User: The target is a BACON domain-containing protein from Sphingobacteriaceae: MKKVTRWMALSLAVALIVSVSSCKKDKDSPNGTHKIVYKAEISGGGQISTAIFTNAQGDQTTQTDVNTTTWTSAELTIPESVQVIGFGCSGSGATASSTLKIQIYVDGNLVKENTGTGTILTASTTYSF

The starting antibody Fv, numbered sequentially along each chain, is: VH: EVQLVESGGGLVQPGGSLRLSCAASGFTFSSYAMSWVRQAPGKGLEWVSVIYTDGSTYYADSVKGRFTISRHNSKNTLYLQMNSLRAEDTAVYYCAREKYGFDVWGQGTTVTVSS VL: DIVMTQSPSFLSASVGDRVTITCRASQGVLIWVAWYQQKPGKAPKLLIYAAIFLQSGVPSRFSGSGSGTEFTLTISSLQPEDFATYYCQQGYDDDSPTFGQGTKLEIK

Backbone model:
């Protein structure tokens, strides 16, 4: 469909912003930089369709058409100036008992987890440093 | 600085017409969907209309057939043509930029429809 | 149209309180909910987008949660400048992105 909810479709505009920001600032952050990984997994059948998460600039990145049962972000280096990070996923479950589990890892440690269940799967969570 | 400035509000009689303008600056206007939102005195926000970057348009049922949203990308300007105005169209009219919701709003322009 | 119903419509609280405002959608909207703050005589200001993400420049005492049909805006420690009316909005049906009726927050 040519028309997609603009709230999901901003991934094209965010991709332009990410391209402009691909010049990583070569600035030593005080020892407060963090390594972030976002993970999602469906159990009981289904597919992840969309992942939205806080990127290294403190904005968000939306990834559509994921179409898998598991998803993991690249490892992001996030400066301490970013006070809050967030992660959201949506997808479809094969049955009413299908589950979507999402996780945020900070510096290798699981810090947040949430789940959704059903044939329409959603989950979201945030972490404050 | 990203900015939206509405103009064209005023006093108009029922059945009359009015055209609102919204001047945009500080961003690539043609890359964003734009909306009009109104707020009657003492009331909540009511979405009125949207125009997308491909020129497609949608309207709230309360204004469909009477209002026309348009844009002129080279002039960075959004418009709302309001025809067959009614007393219930009395409101402050805001233009808004869409980016995961409405992230930039103008100050509003007041439309009063009264005999 | 998707109806967004806020609760409560009116709330009185003291500086320092934790405040919670709820928004319920008449059908599932996934995570596509935004929250706005509006002070008298001023345009609305975006606080939260996609249910959980804080807009740039918004204090970290504001947070959002929820998905599907139930959404919550939380102010962790109320400040005097938070006196305002708060609106939720769904963008799942972006051909008709409806607002909630508003919650007026007063400081005791």
């Amino acid at each position: 469909m040519k028309k997609v909810t603009r709230w999901m479709a901003l991934s094209l505009a965010v991709a332009l912003i990410v391209s402009v920001s691909s010049c990583k600032k070569d600035k030593d952050s005080p020892n407060g930089t963090h390594k972030i990984v976002y993970k999602a997994e469906i159990s009981g059948g289904g597919q992840i369709s969309t992942a939205i998460f806080t990127n290294a600039q403190g904005d968000q990145t939306t990834q559509t058409d994921v179409n898998t049962t598991t998803w993991t972000s690249a490892e992001l280096t996030i400066p301490e100036s970013v006070q809050v990070i967030g992660f959201g996923c949506s997808g479809s479950g094969a049955t009413a008992s299908s589950t979507l589990k999402i996780q945020i890892y900070v510096d290798g440690n699981l810090v947040k987890e949430n789940t959704g269940t059903g044939t329409i799967l959603t989950a979201s969570t945030t972490y404050s440093f | 600085e990203v900015q939206l400035v509405e103009s064209g509000g005023g006093l108009v009689q029922p059945g009359g017409s009015l055209r609102l303008s919204c001047a945009a600056s500080g961003f690539t206007f043609s890359s964003y969907a734009m909306s009009w939102v109104r707020q009657a005195p003492g009331k909540g926000l009511e979405w009125v209309s949207v125009i997308y970057t491909d020129g497609s348009t949608y309207y709230a049922d309360s204004v469909k057939g009477r209002f026309t949203i348009s844009r002129h990308n080279s002039k960075n300007t959004l418009y709302l043509q309001m025809n067959s105005l009614r007393a219930e169209d009395t409101a402050v009219y805001y233009c808004a930029r869409e980016k995961y919701g409405f992230d930039v709003w103008g100050q509003g322009t007041t439309v009063t429809v009264s005999s | 149209d998707i109806v967004m119903t806020q609760s409560p419509s009116f709330l009185s609280a003291s500086v320092g309180d934790r405040v919670t405002i709820t928004c319920r959608a008449s059908q599932g909207v996934l995570i596509w909910v935004a929250w706005y703050q509006q002070k008298p005589g001023k345009a609305p200001k975006l606080l939260i987008y996609a249910a959980i993400f804080l807009q740039s420049g918004v204090p970290s005492r504001f947070s959002g949660s929820g998905s599907g049909t139930e959404f919550t805006l939380t102010i962790s420690s109320l400040q005097p400048e938070d006196f305002a009316t708060y609106y939720c909005q769904q963008g799942y049906d972006d051909d008709s992105p409806t607002f909630g009726q508003g919650t007026k927050l007063e400081i005791k």

Expert: All structures here are computer models, and every effect on binding is predicted by scoring them, not measured.

User: What does light I31L + Q55K do?

Expert: The modelled interface improves, making this the baseline. The starting design has no reliable binding pose, whereas light Leu31 now rests on target Gly88. Light Lys55 makes no lasting contact, but the swaps come together, so neither earns sole credit.

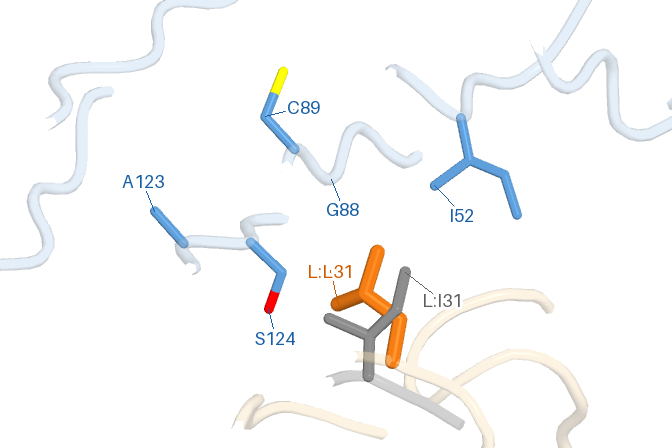
Light I31L near target Gly88 and Cys89, with the old side chain gray, the new one orange and target residues blue. These views use one predicted model apiece and draw its polar contacts as dashes; the discussion ignores those that don't recur across predictions.

User: How about light F53P?

Expert: It is predicted to destabilize the complex severely. Light Phe53 in CDR-L2 lies against target Ile52, Phe53, Gln60 and Gly86; with proline, no convincing pose emerges. Proline probably cannot replace the ring's packing and may distort the loop.

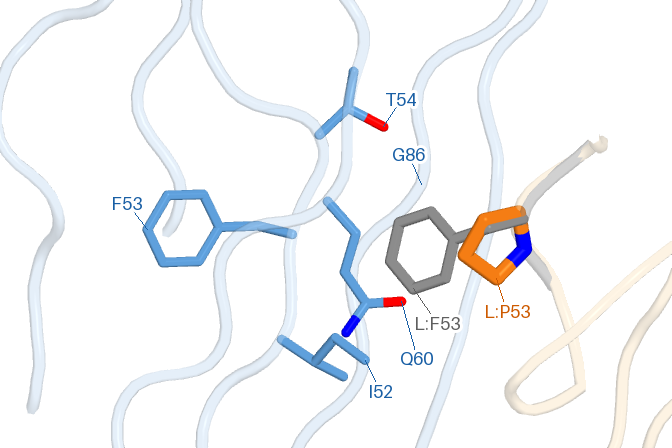
Light F53P laid onto the baseline pose, beside target Ile52, Phe53, Gln60 and Gly86.

User: And heavy Y52R with light Y49F + I52Y?

Expert: This variant is inferior by the score, and its placement becomes uncertain. In the baseline, heavy Tyr52 hydrogen-bonds to target Arg6, light Tyr49 meets target Gln60, and light Ile52 covers target Gly86, Phe87, Ser124 and Thr126. Repulsion between arginines or crowding by the new tyrosine could be responsible.

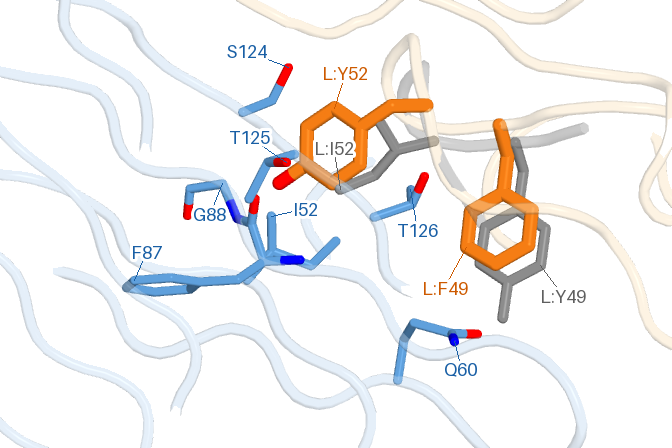
Light I52Y and Y49F near target Gln60, Phe87, Ser124 and Thr126.

User: What happens with light L31Y + A50R + D94G?

Expert: A large predicted loss follows, with no dependable pose. Bulkier residues replace light Leu31, on target Gly88, and light Ala50, which grazes target Ile52. Glycine also removes the light Asp94 carboxylate that pairs with target Lys3 and Arg6. Crowding and lost charge pairing are both plausible causes.

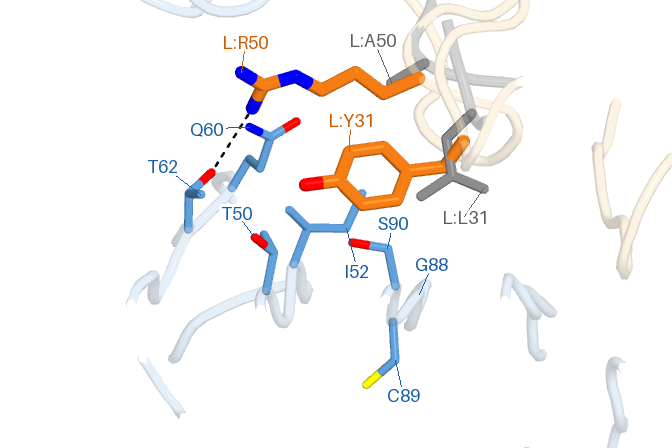
Light L31Y and A50R near target Ile52 and Gly88.

User: What about light F53W?

Expert: The modelled interface deteriorates sharply. Tryptophan keeps an aromatic ring system, yet the antibody no longer settles into a clear pose. Together with the proline result, this suggests that the patch around target Ile52 and Gly86 suits phenylalanine's particular size and shape.

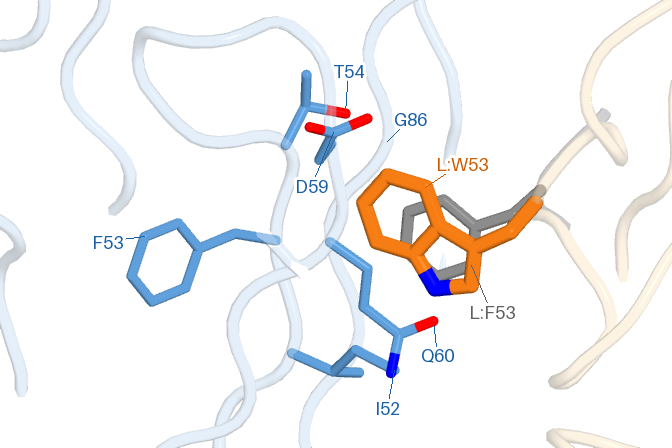
Light F53W beside target Ile52, Phe53, Gln60 and Gly86.

User: How does light L30D fare?

Expert: It brings a large predicted gain and joins the baseline. Light Leu30 in CDR-L1 only brushes target Ser90 and Thr122, while aspartate hydrogen-bonds to Ser90. A short polar group seems better matched to these hydroxyl-bearing strand residues. Elsewhere, heavy Glu98 gains contact with target Arg6, and light Asp95 loses a salt bridge to target Lys3.

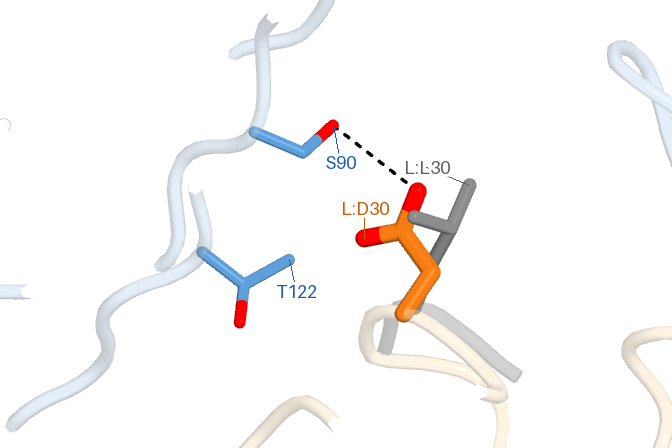
Light L30D beside target Ser90 and Thr122.

User: And heavy Y100R?

Expert: It is predicted to stabilize the complex and is carried forward. Both tyrosine and arginine at this CDR-H3 position lean on target Ala9, so the contacts do not explain the gain.

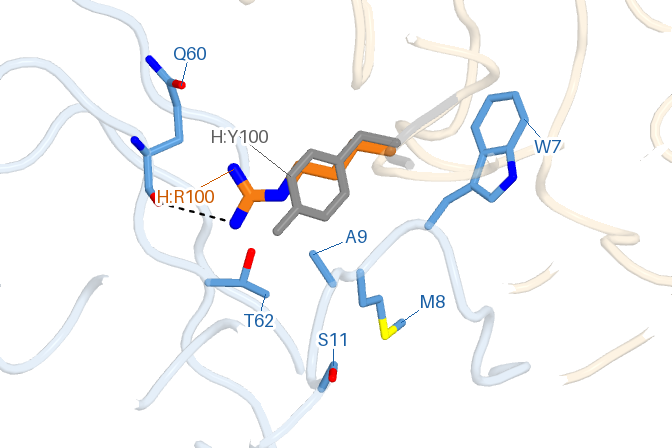
Heavy Y100R near target Trp7, Ala9 and Gln60.

User: What comes of light D30Y + Y92W + D93Y?

Expert: The variant is far inferior by the score. Light Tyr30 trades the hydrogen bond to target Ser90 for packing, light Trp92 meets target Val4 and Thr5 instead of Lys3, and light Tyr93 reaches target Lys2. Although new polar contacts form elsewhere, target Arg6 loses its bonds to heavy Tyr52 and Glu98. The added aromatic surface apparently cannot compensate.

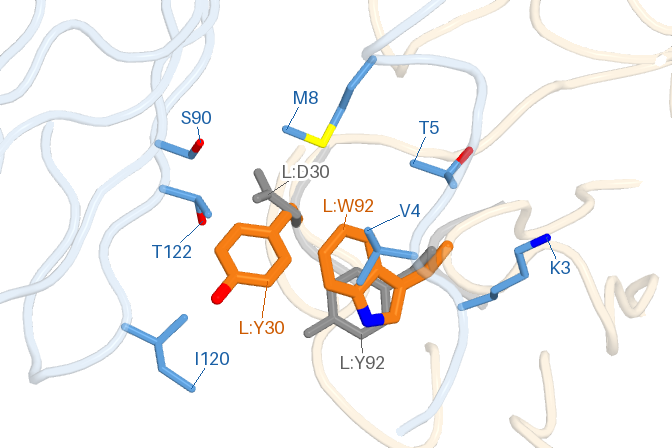
Light D30Y and Y92W near target Val4, Thr5, Ser90 and Thr122.

User: How about heavy R100Y with light L31F + D95E?

Expert: The modelled interface deteriorates greatly. Heavy Tyr100 leaves target Ala9 for glancing contacts, light Phe31 spreads beyond leucine's footprint to target Ile52 and Ser90, and light Glu95 lacks aspartate's faint touch on target Arg6. That arginine also loses its bonds to heavy Tyr52 and Glu98, which may matter, though no swap is singled out.

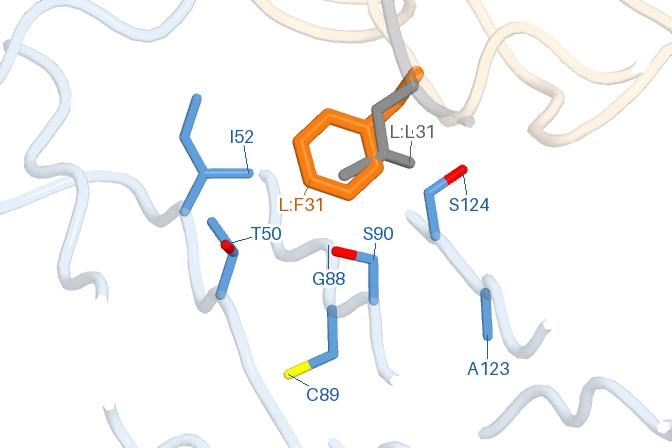
Light L31F among target Ile52, Gly88, Cys89 and Ser90.

User: What does heavy A33P + light V29I do?

Expert: It is predicted to destabilize the complex strongly. Proline gives up heavy Ala33's contact with target Arg6, while light position 29 has no steady target contact either way. Its neighbors, light Asp30 and Leu31, lose packing on target Thr122 and Cys89, hinting at a shifted CDR-L1. Heavy Glu98's salt bridge to target Arg6 also goes.

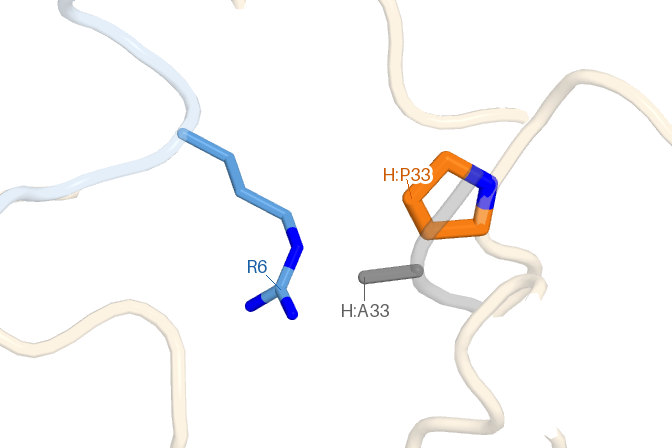
Heavy A33P beside target Arg6.

User: And heavy A33P alone?

Expert: It is about level by the score, so the baseline stays. Target Arg6 loses heavy Ala33's packing and its bonds to heavy Tyr52 and Glu98, but a new salt bridge from light Asp95 may compensate. The previous loss therefore seems to need light V29I, alone or combined with the proline.

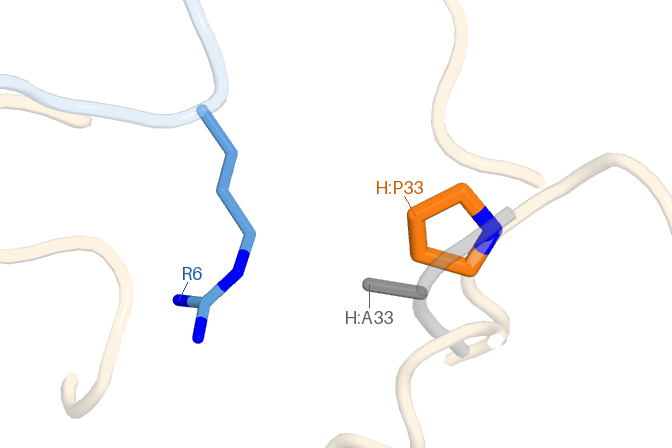
Heavy A33P as a single swap, next to target Arg6.

User: What about heavy G101I with light Q90V + D93Q?

Expert: This is a large predicted loss, leaving no trustworthy pose. Heavy Gly101 and light Gln90 only skim target Trp7, as light Asp93 does target Lys3. Such faint contacts explain little; the branched replacements may disturb the CDR3 loops.

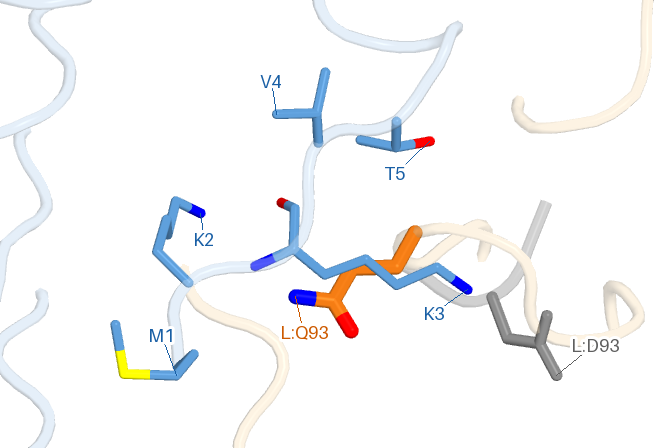
Light D93Q laid onto the baseline pose, near target Lys2, Lys3 and Val4.

User: How does heavy Y52D with light V33L + Q89S fare?

Expert: It is superior by the score and becomes the baseline. Heavy Asp52 in CDR-H2 replaces tyrosine's hydrogen bond to target Arg6 with a salt bridge, and light Asp95 adds another. Light Leu33 grazes target Trp7 as valine does, and light Ser89 touches it less than glutamine. Meanwhile, that tryptophan gains a hydrogen bond from heavy Glu98 and packing from heavy Phe102. Charge matching and a better-seated tryptophan may both help, but the swaps' effects cannot be separated.

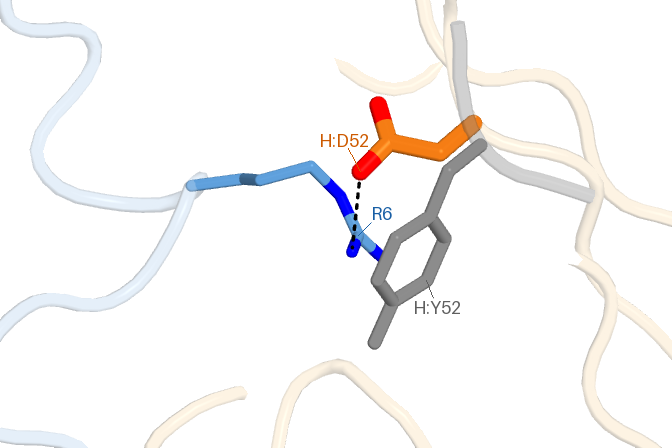
Heavy Y52D beside target Arg6.

User: What does heavy R100Y do on this baseline?

Expert: The modelled interface holds about steady, and arginine stays. Heavy Arg100 now touches target Ala9, forms a salt bridge with Asp59 and hydrogen-bonds to Gln60. Tyrosine both bonds to and lies against that glutamine. Arginine's earlier advantage thus appears to depend on the surrounding sequence.

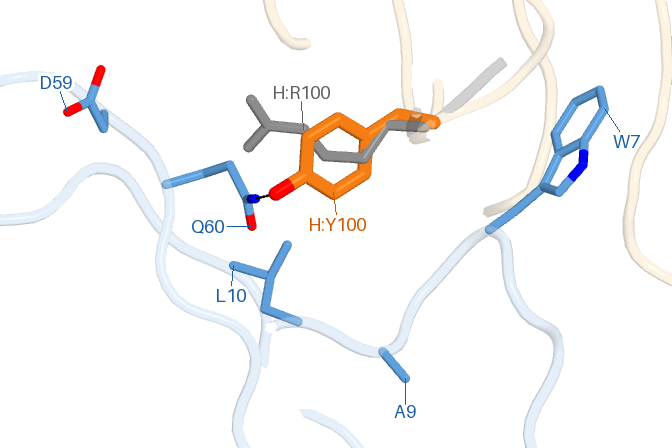
Heavy R100Y near target Ala9, Asp59 and Gln60.

User: And heavy E98R + light Y92F?

Expert: The pair is predicted to destabilize the complex. Heavy Glu98 forms a salt bridge with target Arg6 and a hydrogen bond with Trp7; arginine keeps the packing on Trp7 but puts a positive charge beside Arg6. Light Phe92 loses tyrosine's faint contacts with target Met1 and Thr5. Repulsion is a likely contributor, though neither swap is tested alone.

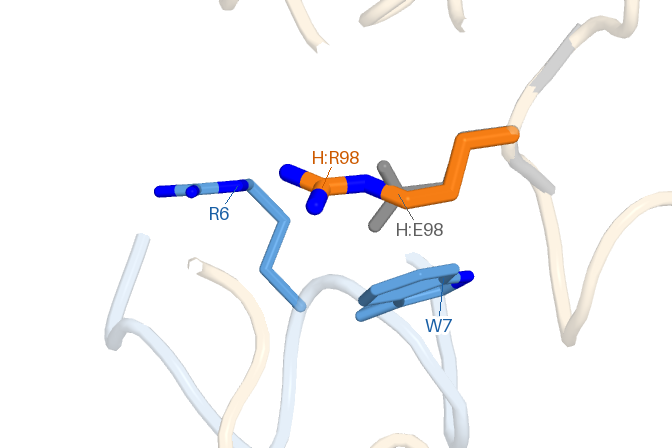
Heavy E98R beside target Arg6 and Trp7.

User: Which design is best overall?

Expert: The current baseline, which is far superior to the start by the score and has a confidently modelled interface. It carries heavy Y52D + Y100R and light L30D + I31L + V33L + Q55K + Q89S: VH: EVQLVESGGGLVQPGGSLRLSCAASGFTFSSYAMSWVRQAPGKGLEWVSVIDTDGSTYYADSVKGRFTISRHNSKNTLYLQMNSLRAEDTAVYYCAREKRGFDVWGQGTTVTVSS VL: DIVMTQSPSFLSASVGDRVTITCRASQGVDLWLAWYQQKPGKAPKLLIYAAIFLKSGVPSRFSGSGSGTEFTLTISSLQPEDFATYYCSQGYDDDSPTFGQGTKLEIK

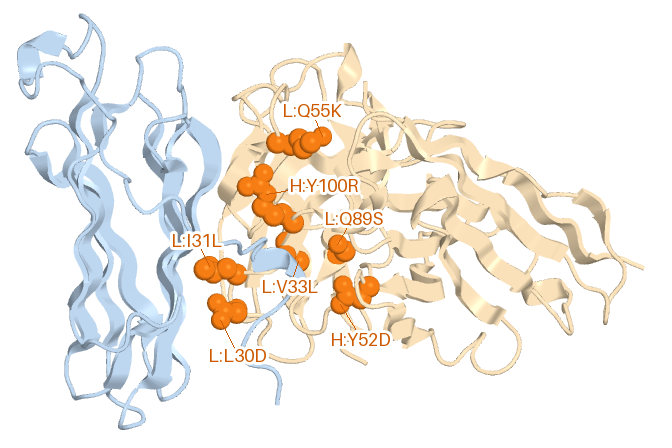
The final complex, with the target pale blue, the binder pale orange and side chains that differ from the start as orange spheres.

User: What does this target want from a binder?

Expert: The predictions favor acidic side chains around Arg6 in the target's helix, supplied by heavy Asp52 and Glu98 and light Asp94 and Asp95. Neighboring target Trp7 takes nonpolar packing from heavy Phe102 and light Trp32 and Ala34.

On the target's strands, they favor closely fitting hydrophobic residues, namely light Leu31, Ile52 and especially Phe53, plus a short hydrogen-bond acceptor at light 30 for target Ser90. Heavy 100 accepts arginine or tyrosine in the final setting.

They disfavor proline or tryptophan at light 53. Less certainly, since the evidence comes from combined swaps, they argue against positive charge near target Arg6, stripping acids from CDR-L3, and extra bulk at light 29 to 31, 50 and 52.